Student: The target is a bacterial RsiG-like domain-containing protein.

Target sequence: MQSERRRIDQVKDAEFLDNITAIPIDELRSRRDLAEEVETELSYYRRLLHGRLDVLAFEQRRRRGEEDRSLIDALTEILTGHDNPRPGQPAGAGPGRHLTIELPDLPLQGRRHLDRILGNDLMIRLGEMSEDELIEAREELASLESEISAYRVEVQAILDRLQAEVVHRYKTELGDSPLRQT

Starting binder: SEAERVRRMVKRIWVKYFLENGLNAEAALRDVVREVKRMYENGELTDRQLLVAIGAIADGYDLARYYPPELLQ

A model of the two together, with the target as the first chain:
């Protein structure tokens, strides 16, 4: 029996911010790092959902005659989330990292959670969807994106409090040290 | 089914370019999109098959970013 609580559940626990002005700096940093990991995962989920929503929205506009480009010509721009009006390569994108290395460190249930969010054939069945099915898929994903975004805002507020205390401690510990040398 | 054949074809293309690009999902995406577009322009895919392929491209990008071992199987 392991009681490994999901990292998002730990971060959202009412006691997670208890005594942050008094706990050891190492524990404070550990809580900050955990909140940052959860925020990172929520941001990844949000990006994936936005990509799916943008593809569905583009296809809907195409079917309605409101888009002149083919979906394949716009697809890379849509999926990478770049807002460059003249796509050719990602603008402002960070270095291409191996997400495999980061996925094992994601908060609990990252792969299974993603499967639940996206674990359907919606994108694979895009060519088989009626207009009504397309509308329903967009509504379902938008509702899920709204939920993820709400969690992200809450976790960002928690992270902000922790980071502010880390900074405060760094400033006061340097000034309060009786052994300032070495 | 014909849709399943298209999905399997796109997965093979994803695996090829994901490996060639050193497991870089964005770089692989560019190559996958380019190859599927060429196939369509050469008449190898119908309009409906292209939409199936586009869905499979998006799914593969999610796997490449989030579940690479599942993509590579």
């Amino acid at each position: 029996m392991q009681s490994e609580r999901r990292r998002i559940d730990q971060v959202k626990d009412a006691e997670f911010l208890d005594n942050i002005t008094a706990i050891p700096i190492d524990e404070l940093r550990s809580r900050r790092d955990l909140a940052e990991e959860v925020e990172t995962e929520l941001s990844y989920y949000r990006r994936l959902l936005h990509g799916r929503l943008d593809v569905l929205a583009f296809e809907q506009r195409r079917r309605r005659g409101e888009e002149d480009r083919s979906l394949i010509d716009a697809l890379t721009e849509i999926l990478t989330g770049h807002d460059n009006p003249r796509p050719g390569q990602p603008a402002g994108a960070g270095p291409g990292r191996h997400l495999t290395i980061e996925l094992p460190d994601l908060p609990l249930q990252g792969r299974r959670h993603l499967d639940r969010i996206l674990g359907n054939d919606l994108m694979i069945r895009l060519g088989e969807m009626s207009e009504d099915e397309l509308i329903e898929a967009r509504e379902e994903l938008a509702s899920l994106e709204s939920e993820i975004s709400a969690y992200r805002v809450e976790v960002q507020a928690i992270l902000d409090r922790l980071q502010a205390e880390v900074v405060h401690r760094y400033k006061t510990e340097l000034g309060d040290s009786p052994l300032r040398q070495t | 089914s014909e849709a399943e054949r298209v999905r399997r074809m796109v997965k093979r293309i994803w695996v090829k370019y994901f490996l060639e690009n050193g497991l870089n999902a964005e770089a692989a995406l560019r190559d996958v999109v380019r190859e599927v577009k060429r196939m369509y322009e050469n008449g190898e895919l119908t309009d409906r098959q292209l939409l199936v392929a586009i869905g499979a491209i998006a799914d593969g990008y999610d796997l490449a970013r989030y579940y690479p071992p599942e993509l590579l199987q």

Tutor: Every structure and outcome here comes from a prediction model, and no binding has been measured.

Student: The first round makes p.Arg48Asp, p.Ile57Phe and p.Ala58Gly in the binder's third helix. Arg48 hydrogen-bonds to the backbone of target Gly127, while Ile57 and Ala58 rest on target Leu75 and Leu79. What happens?

Tutor: The variant ranks far lower, with no reliable placement on the target. Charge reversal, added bulk or a helix-loosening glycine could each be responsible. The starting design remains the incumbent, our best so far.

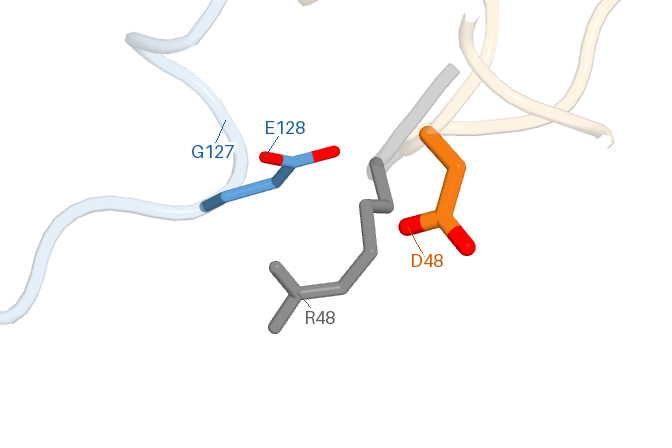
Binder swap p.Arg48Asp near target Gly127 and Glu128, with the old side chain gray, the new one orange and target residues blue. In every panel, a dashed line is a polar contact in that particular model; the description keeps to bonds found in a majority of the models.

Student: What about p.Leu29Pro with p.Tyr67Arg? Leu29, in the second helix, lies against target Thr76 and Leu79; loop residue Tyr67 has no consistent partner.

Tutor: This is expected to be a weaker binder. Pro29 only grazes target Thr76 and Thr80, Arg67 brushes target Tyr44, and the binder shifts, taking its Glu26 off Thr80. Proline plausibly distorts the helix and fills leucine's space poorly.

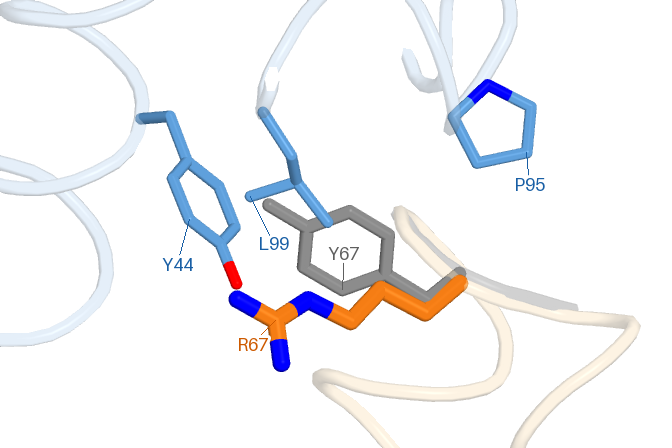
Swap p.Tyr67Arg with target Tyr44, Pro95 and Leu99.

Student: Next come p.Ala3His and p.Arg65Glu. Ala3, in the first helix, makes no lasting contact, and Arg65 sits near the similarly charged target Arg47.

Tutor: They are predicted to be harmless, without earning a place. His3 meets target Ile124 as the binder moves, but Glu65 hardly reaches Arg47. That repulsion may have cost little.

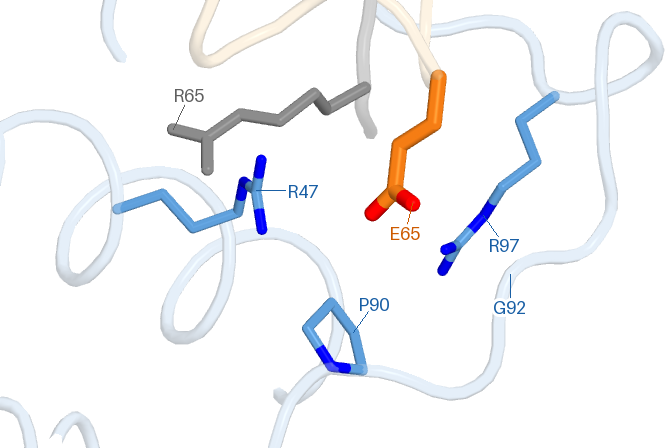
Swap p.Arg65Glu with target Arg47, Pro90 and Arg97.

Student: And p.Glu70Arg alone? Glu70, in the fourth helix, has no regular contact.

Tutor: The rank holds about level, so the incumbent stays. Arg70 skims target Ile101, and a shift brings binder Ile54 onto target Met123 and binder Leu63 onto target Tyr44. Extra contacts need not mean a better design.

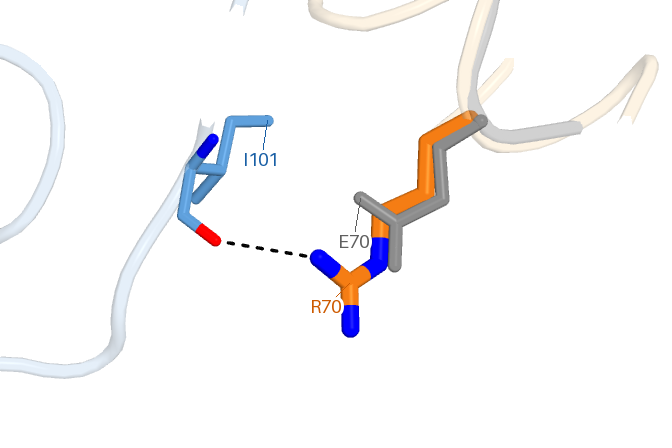
Swap p.Glu70Arg with target Ile101.

Student: How do p.Gly22Leu, in a loop, and p.Tyr66Phe, in the third helix, fare? Neither old residue steadily touches the target.

Tutor: Neither superior nor inferior by the score, they are set aside. Leu22 finds no partner. Phe66 settles against target Tyr44 and Leu48, a natural surface for a ring, without evident benefit.

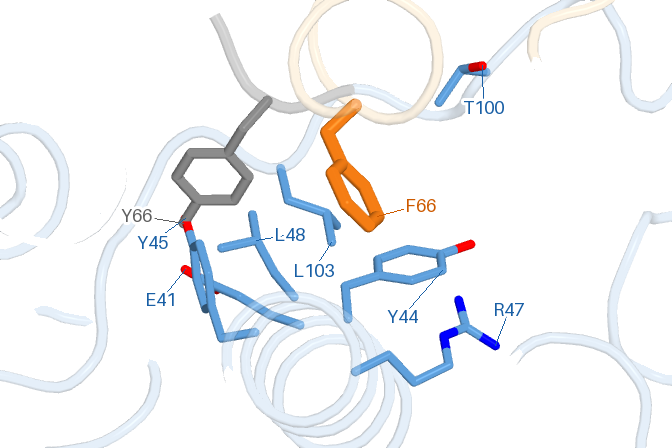
Swap p.Tyr66Phe with target Tyr44, Arg47 and Leu48.

Student: Now p.Leu23Tyr, p.Tyr61Phe and p.Glu70Gly. Of the old residues, only Tyr61 in the third helix has a steady partner, target Leu79.

Tutor: The trio is predicted to be harmless, and the incumbent stands. In a shifted arrangement, Phe61 covers target Leu79 and Thr80, Tyr23 brushes target Ala93 and Gly94, and Gly70 stays free. Tyrosine's hydroxyl seems dispensable at 61.

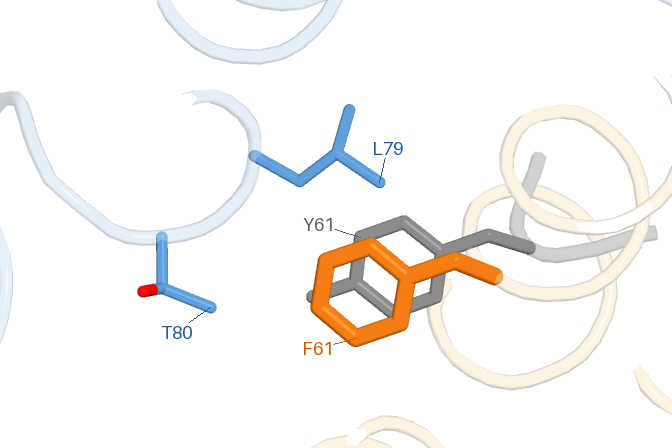
Swap p.Tyr61Phe with target Leu79 and Thr80.

Student: What does p.Asp62Glu do? Asp62, in the third helix, touches target Leu48 and forms a salt bridge with target Arg52.

Tutor: It is expected to give a stronger binder, and becomes the incumbent. Glu62 gives up the bridge and lies against target Arg47 and Leu48. The binder resettles, adding contacts from its Val33, Ile54 and Asp59 to target Leu75, Met123 and Leu48, respectively. With the charge unchanged, the extra methylene probably improves the nonpolar fit.

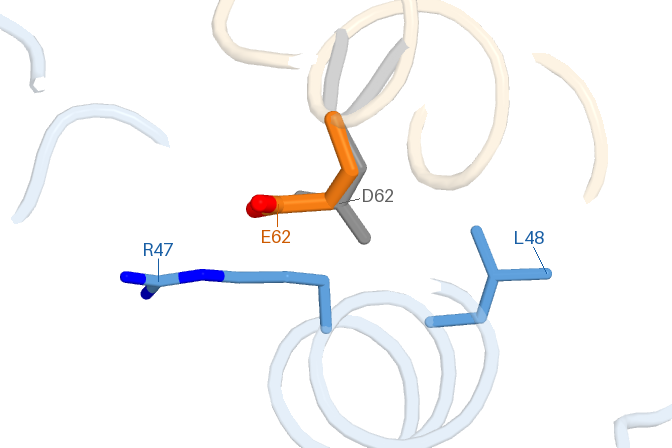
Swap p.Asp62Glu with target Arg47 and Leu48.

Student: On that design, consider p.Arg48Leu and p.Tyr61Gln. Arg48 now forms a salt bridge with target Glu128, and Tyr61 covers target Leu79 and Thr80.

Tutor: The pair is inferior by the score. Leu48 scarcely meets target Ile124, Gln61 only skims the ring's former partners, and the binder moves. Leucine cannot replace the charge pair, a plausible cost, though the swaps aren't separated.

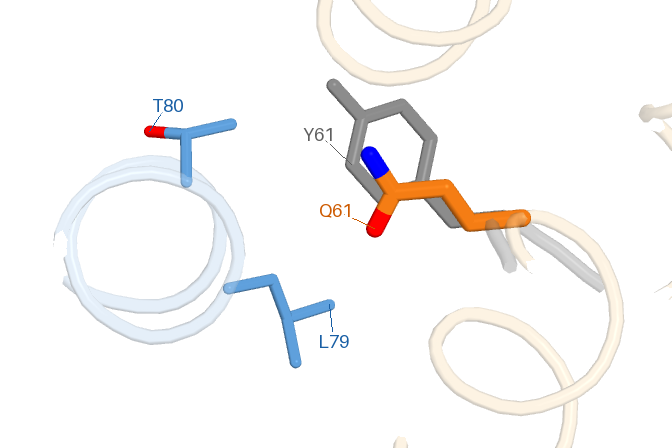
Swap p.Tyr61Gln with target Leu79 and Thr80.

Student: Then p.Tyr66Trp and p.Tyr67Trp? Tyr66 leans on target Arg47. Tyr67 touches target Tyr44 and Leu99 and hydrogen-bonds to Tyr44's backbone.

Tutor: They rank about even with the incumbent, which stays. Trp66 contacts target Ser43 and Arg47; Trp67 contacts target Thr40 and Tyr44, without the hydrogen bond. This edge apparently has room for larger rings but no need for them.

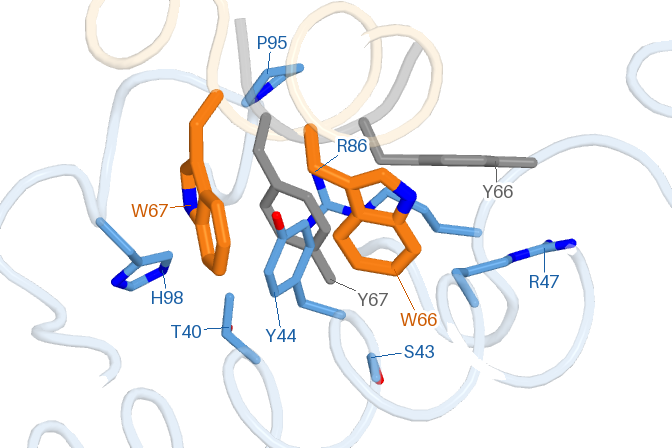
Swaps p.Tyr66Trp and p.Tyr67Trp with target Thr40, Ser43, Tyr44 and Arg47.

Student: Take p.Arg7Gln, p.Leu29Gln and p.Tyr61Asp. Arg7, in the first helix, is near the positive target Arg52. Leu29 and Tyr61 share target Leu79 and also touch target Thr76 and Thr80, respectively.

Tutor: These are predicted to be very harmful, and no dependable complex emerges. With no contacts to inspect, the likeliest reading is that polar groups at both 29 and 61 make poor cover for the greasy Leu79.

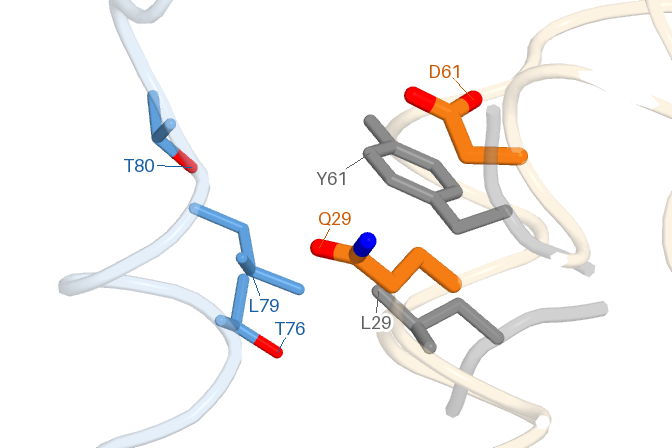
Swaps p.Leu29Gln and p.Tyr61Asp with target Thr76, Leu79 and Thr80.

Student: What of p.Leu23Lys, p.Glu62Val and p.Arg65Gln? Leu23 is unengaged, Glu62 lies on target Arg47 and Leu48, and Arg65 is near the positive target Arg86.

Tutor: This variant ranks higher, and all three swaps enter the incumbent. Val62 keeps both partners and adds target Tyr44, while binder Tyr66 gains target Ser43 and Tyr44. Lys23 stays free, and Gln65 lightly touches target Arg47, Gln89 and Gly94. Valine may suit the aromatic and aliphatic surfaces here, and glutamine removes a repulsion, but neither gets sole credit.

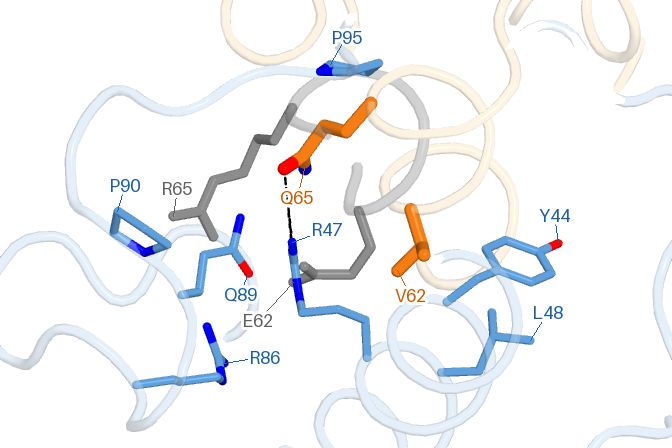
Swaps p.Glu62Val and p.Arg65Gln with target Tyr44, Arg47, Leu48 and Arg86.

Student: In the first helix, how about p.Ala3Pro and p.Asn21Glu? Ala3 grazes target Asn120 and Ile124; Asn21 has no steady contact.

Tutor: Predicted binding is about as strong as before, so neither is kept. Pro3 rests on Ile124 and Glu21 remains unpaired. Proline is generally easier to accommodate at a helix's beginning, which may apply here.

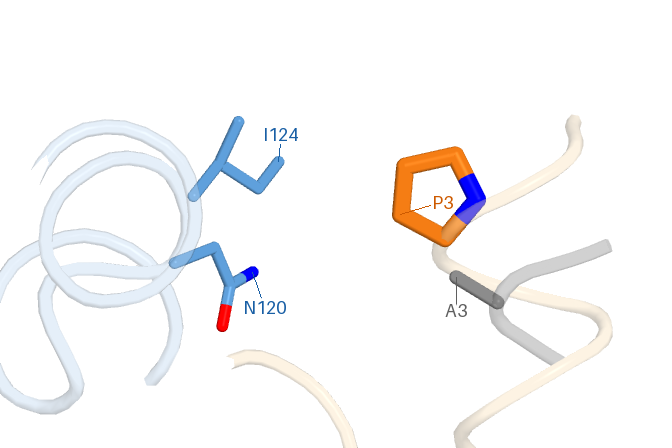
Swap p.Ala3Pro with target Asn120 and Ile124.

Student: Next are p.Arg7Lys, p.Arg30His and p.Pro68Ile. Arg7 now hydrogen-bonds to target Asn120, Arg30 in the second helix touches target Thr76, and Pro68 in the fourth is free.

Tutor: The ranking hardly moves, and the incumbent holds. Lys7 loses the bond and just reaches target Asp121, His30 keeps Thr76, and Ile68 meets target Tyr44. Either the bond matters little or the new packing offsets it.

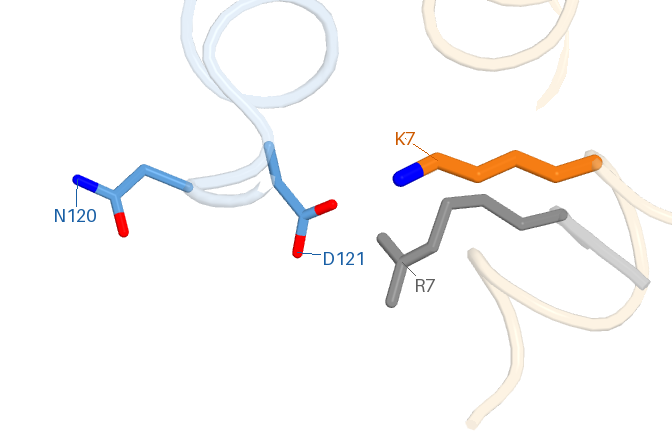
Swap p.Arg7Lys with target Asn120 and Asp121.

Student: And p.Leu29Met with p.Tyr61Met? Leu29 still sits on target Thr76 and Leu79, and Tyr61 on Leu79 and target Thr80.

Tutor: That combination is expected to be a weaker binder. Met29 retains both partners, but Met61 leaves Leu79 and only brushes Thr80, and binder Val33 loses target Leu75. Being hydrophobic may not suffice: flexible methionines could fit this patch less snugly.

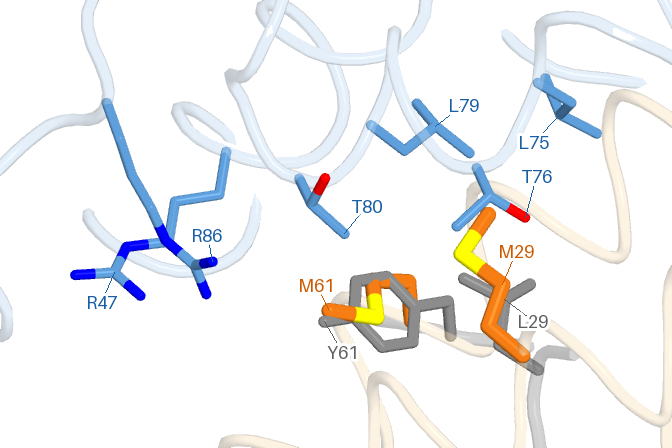
Swaps p.Leu29Met and p.Tyr61Met with target Leu75, Thr76, Leu79 and Thr80.

Student: What follows from p.Arg38Ser, p.Gln65Arg and p.Tyr67Phe? Arg38, in the second helix, has no partner, Gln65 skims target Arg47, Gln89 and Gly94, and Tyr67 rests on target Tyr44.

Tutor: They are predicted to be harmless but aren't adopted. Ser38 stays free, and Arg65 grazes target Asn84 and Pro85. Phe67 spreads over target Thr40, Tyr44 and Arg47, while binder Tyr66 loses target Ser43 and Tyr44. Restoring arginine at no clear cost hints that Val62 mattered more than Gln65 earlier.

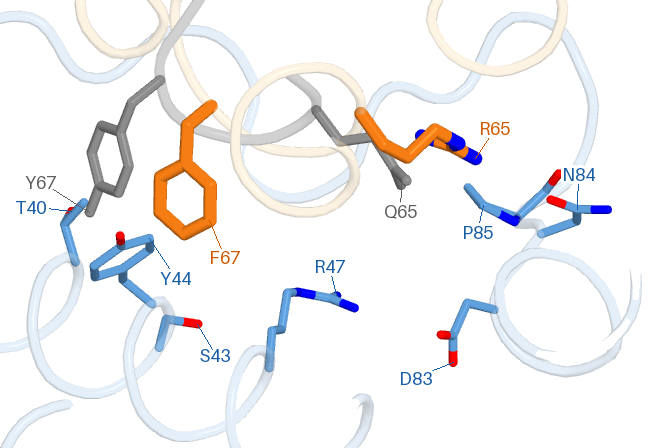
Swaps p.Tyr67Phe and p.Gln65Arg with target Thr40, Tyr44, Arg47, Asn84 and Pro85.

Student: Suppose p.Arg7Tyr accompanies p.Tyr61Gln. Arg7 has its hydrogen bond to target Asn120, and Tyr61 covers target Leu79 and Thr80.

Tutor: The result is roughly equal by the score, leaving the incumbent in place. Tyr7 lies against Asn120, Gln61 again makes only glancing contact, and binder Ile54 gains target Val55. So the ring at 61 is not indispensable. The earlier drop with Gln61 may owe more to losing Arg48, unless the new packing compensates here.

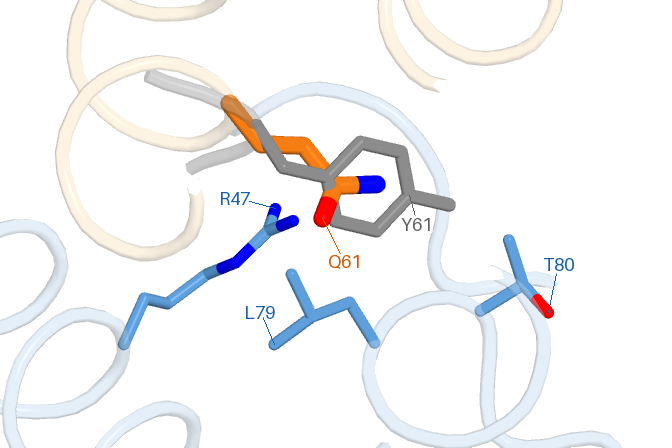
Swap p.Tyr61Gln with target Arg47, Leu79 and Thr80.

Student: How about p.Asn21Glu together with p.Pro69Glu, in the fourth helix? Neither old residue holds any steady contact.

Tutor: The pair is superior by the score and becomes the incumbent. Neither glutamate engages the target consistently, so contacts don't explain the gain. Since Glu21 changed little alongside Pro3, Glu69 is the likelier contributor, perhaps through helix shape or overall charge, but it is never tried alone.

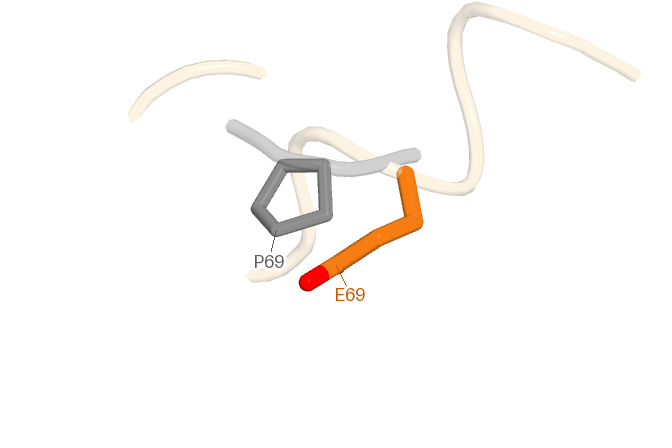
Swap p.Pro69Glu, with no target residue close enough to draw.

Student: Which design is best overall?

Tutor: That one. It ranks far higher than the start, has a confidently predicted interface, and carries p.Asn21Glu, p.Leu23Lys, p.Asp62Val, p.Arg65Gln and p.Pro69Glu.

Final binder: SEAERVRRMVKRIWVKYFLEEGKNAEAALRDVVREVKRMYENGELTDRQLLVAIGAIADGYVLAQYYPEELLQ

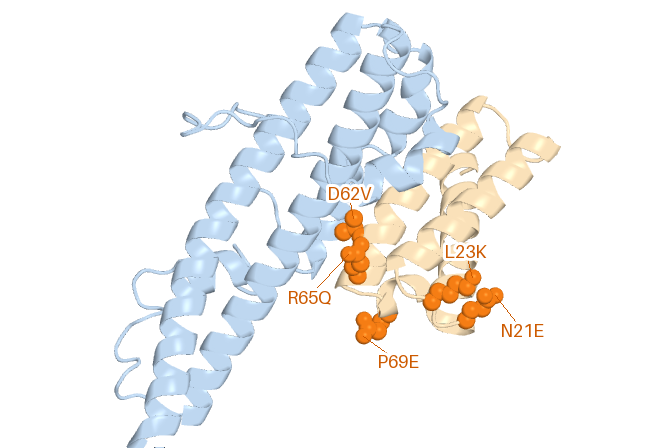
The final complex, with the target pale blue, the binder pale orange and side chains that differ from the start as orange spheres.

Student: What does this target want from a binder?

Tutor: The predictions favor nonpolar cover for target Leu71, Ile72, Leu75 and Leu79, supplied by binder Leu29, Val33, Leu50, Ile54, Ile57, Ala58 and Tyr61. Binder Leu51, Val52 and Ile54 extend that cover to target Met123, Ile124 and Leu126. Many of these positions are never varied, so their roles are inferred from structure.

Against target Tyr44, Arg47 and Leu48, the predictions favor nonpolar packing from binder position 62, with valine in the best design. Binder positions 66 and 67 accept various aromatic rings, and 3, 7 and 65 appear tolerant. Salt bridges flank the packing: binder Lys37, Arg48, Asp59 and Glu70 pair with target Asp73, Glu128, Arg52 and Arg111, respectively.

Avoid giving up binder Leu29 or Arg48, since every variant that does ranks lower, although always with other swaps present. At 61, an aromatic ring is the safest choice; glutamine can be tolerated, while aspartate and methionine appear only in lower-ranking designs. Above all, the predictions argue against making both 29 and 61 polar, or disturbing 48, 57 and 58 together.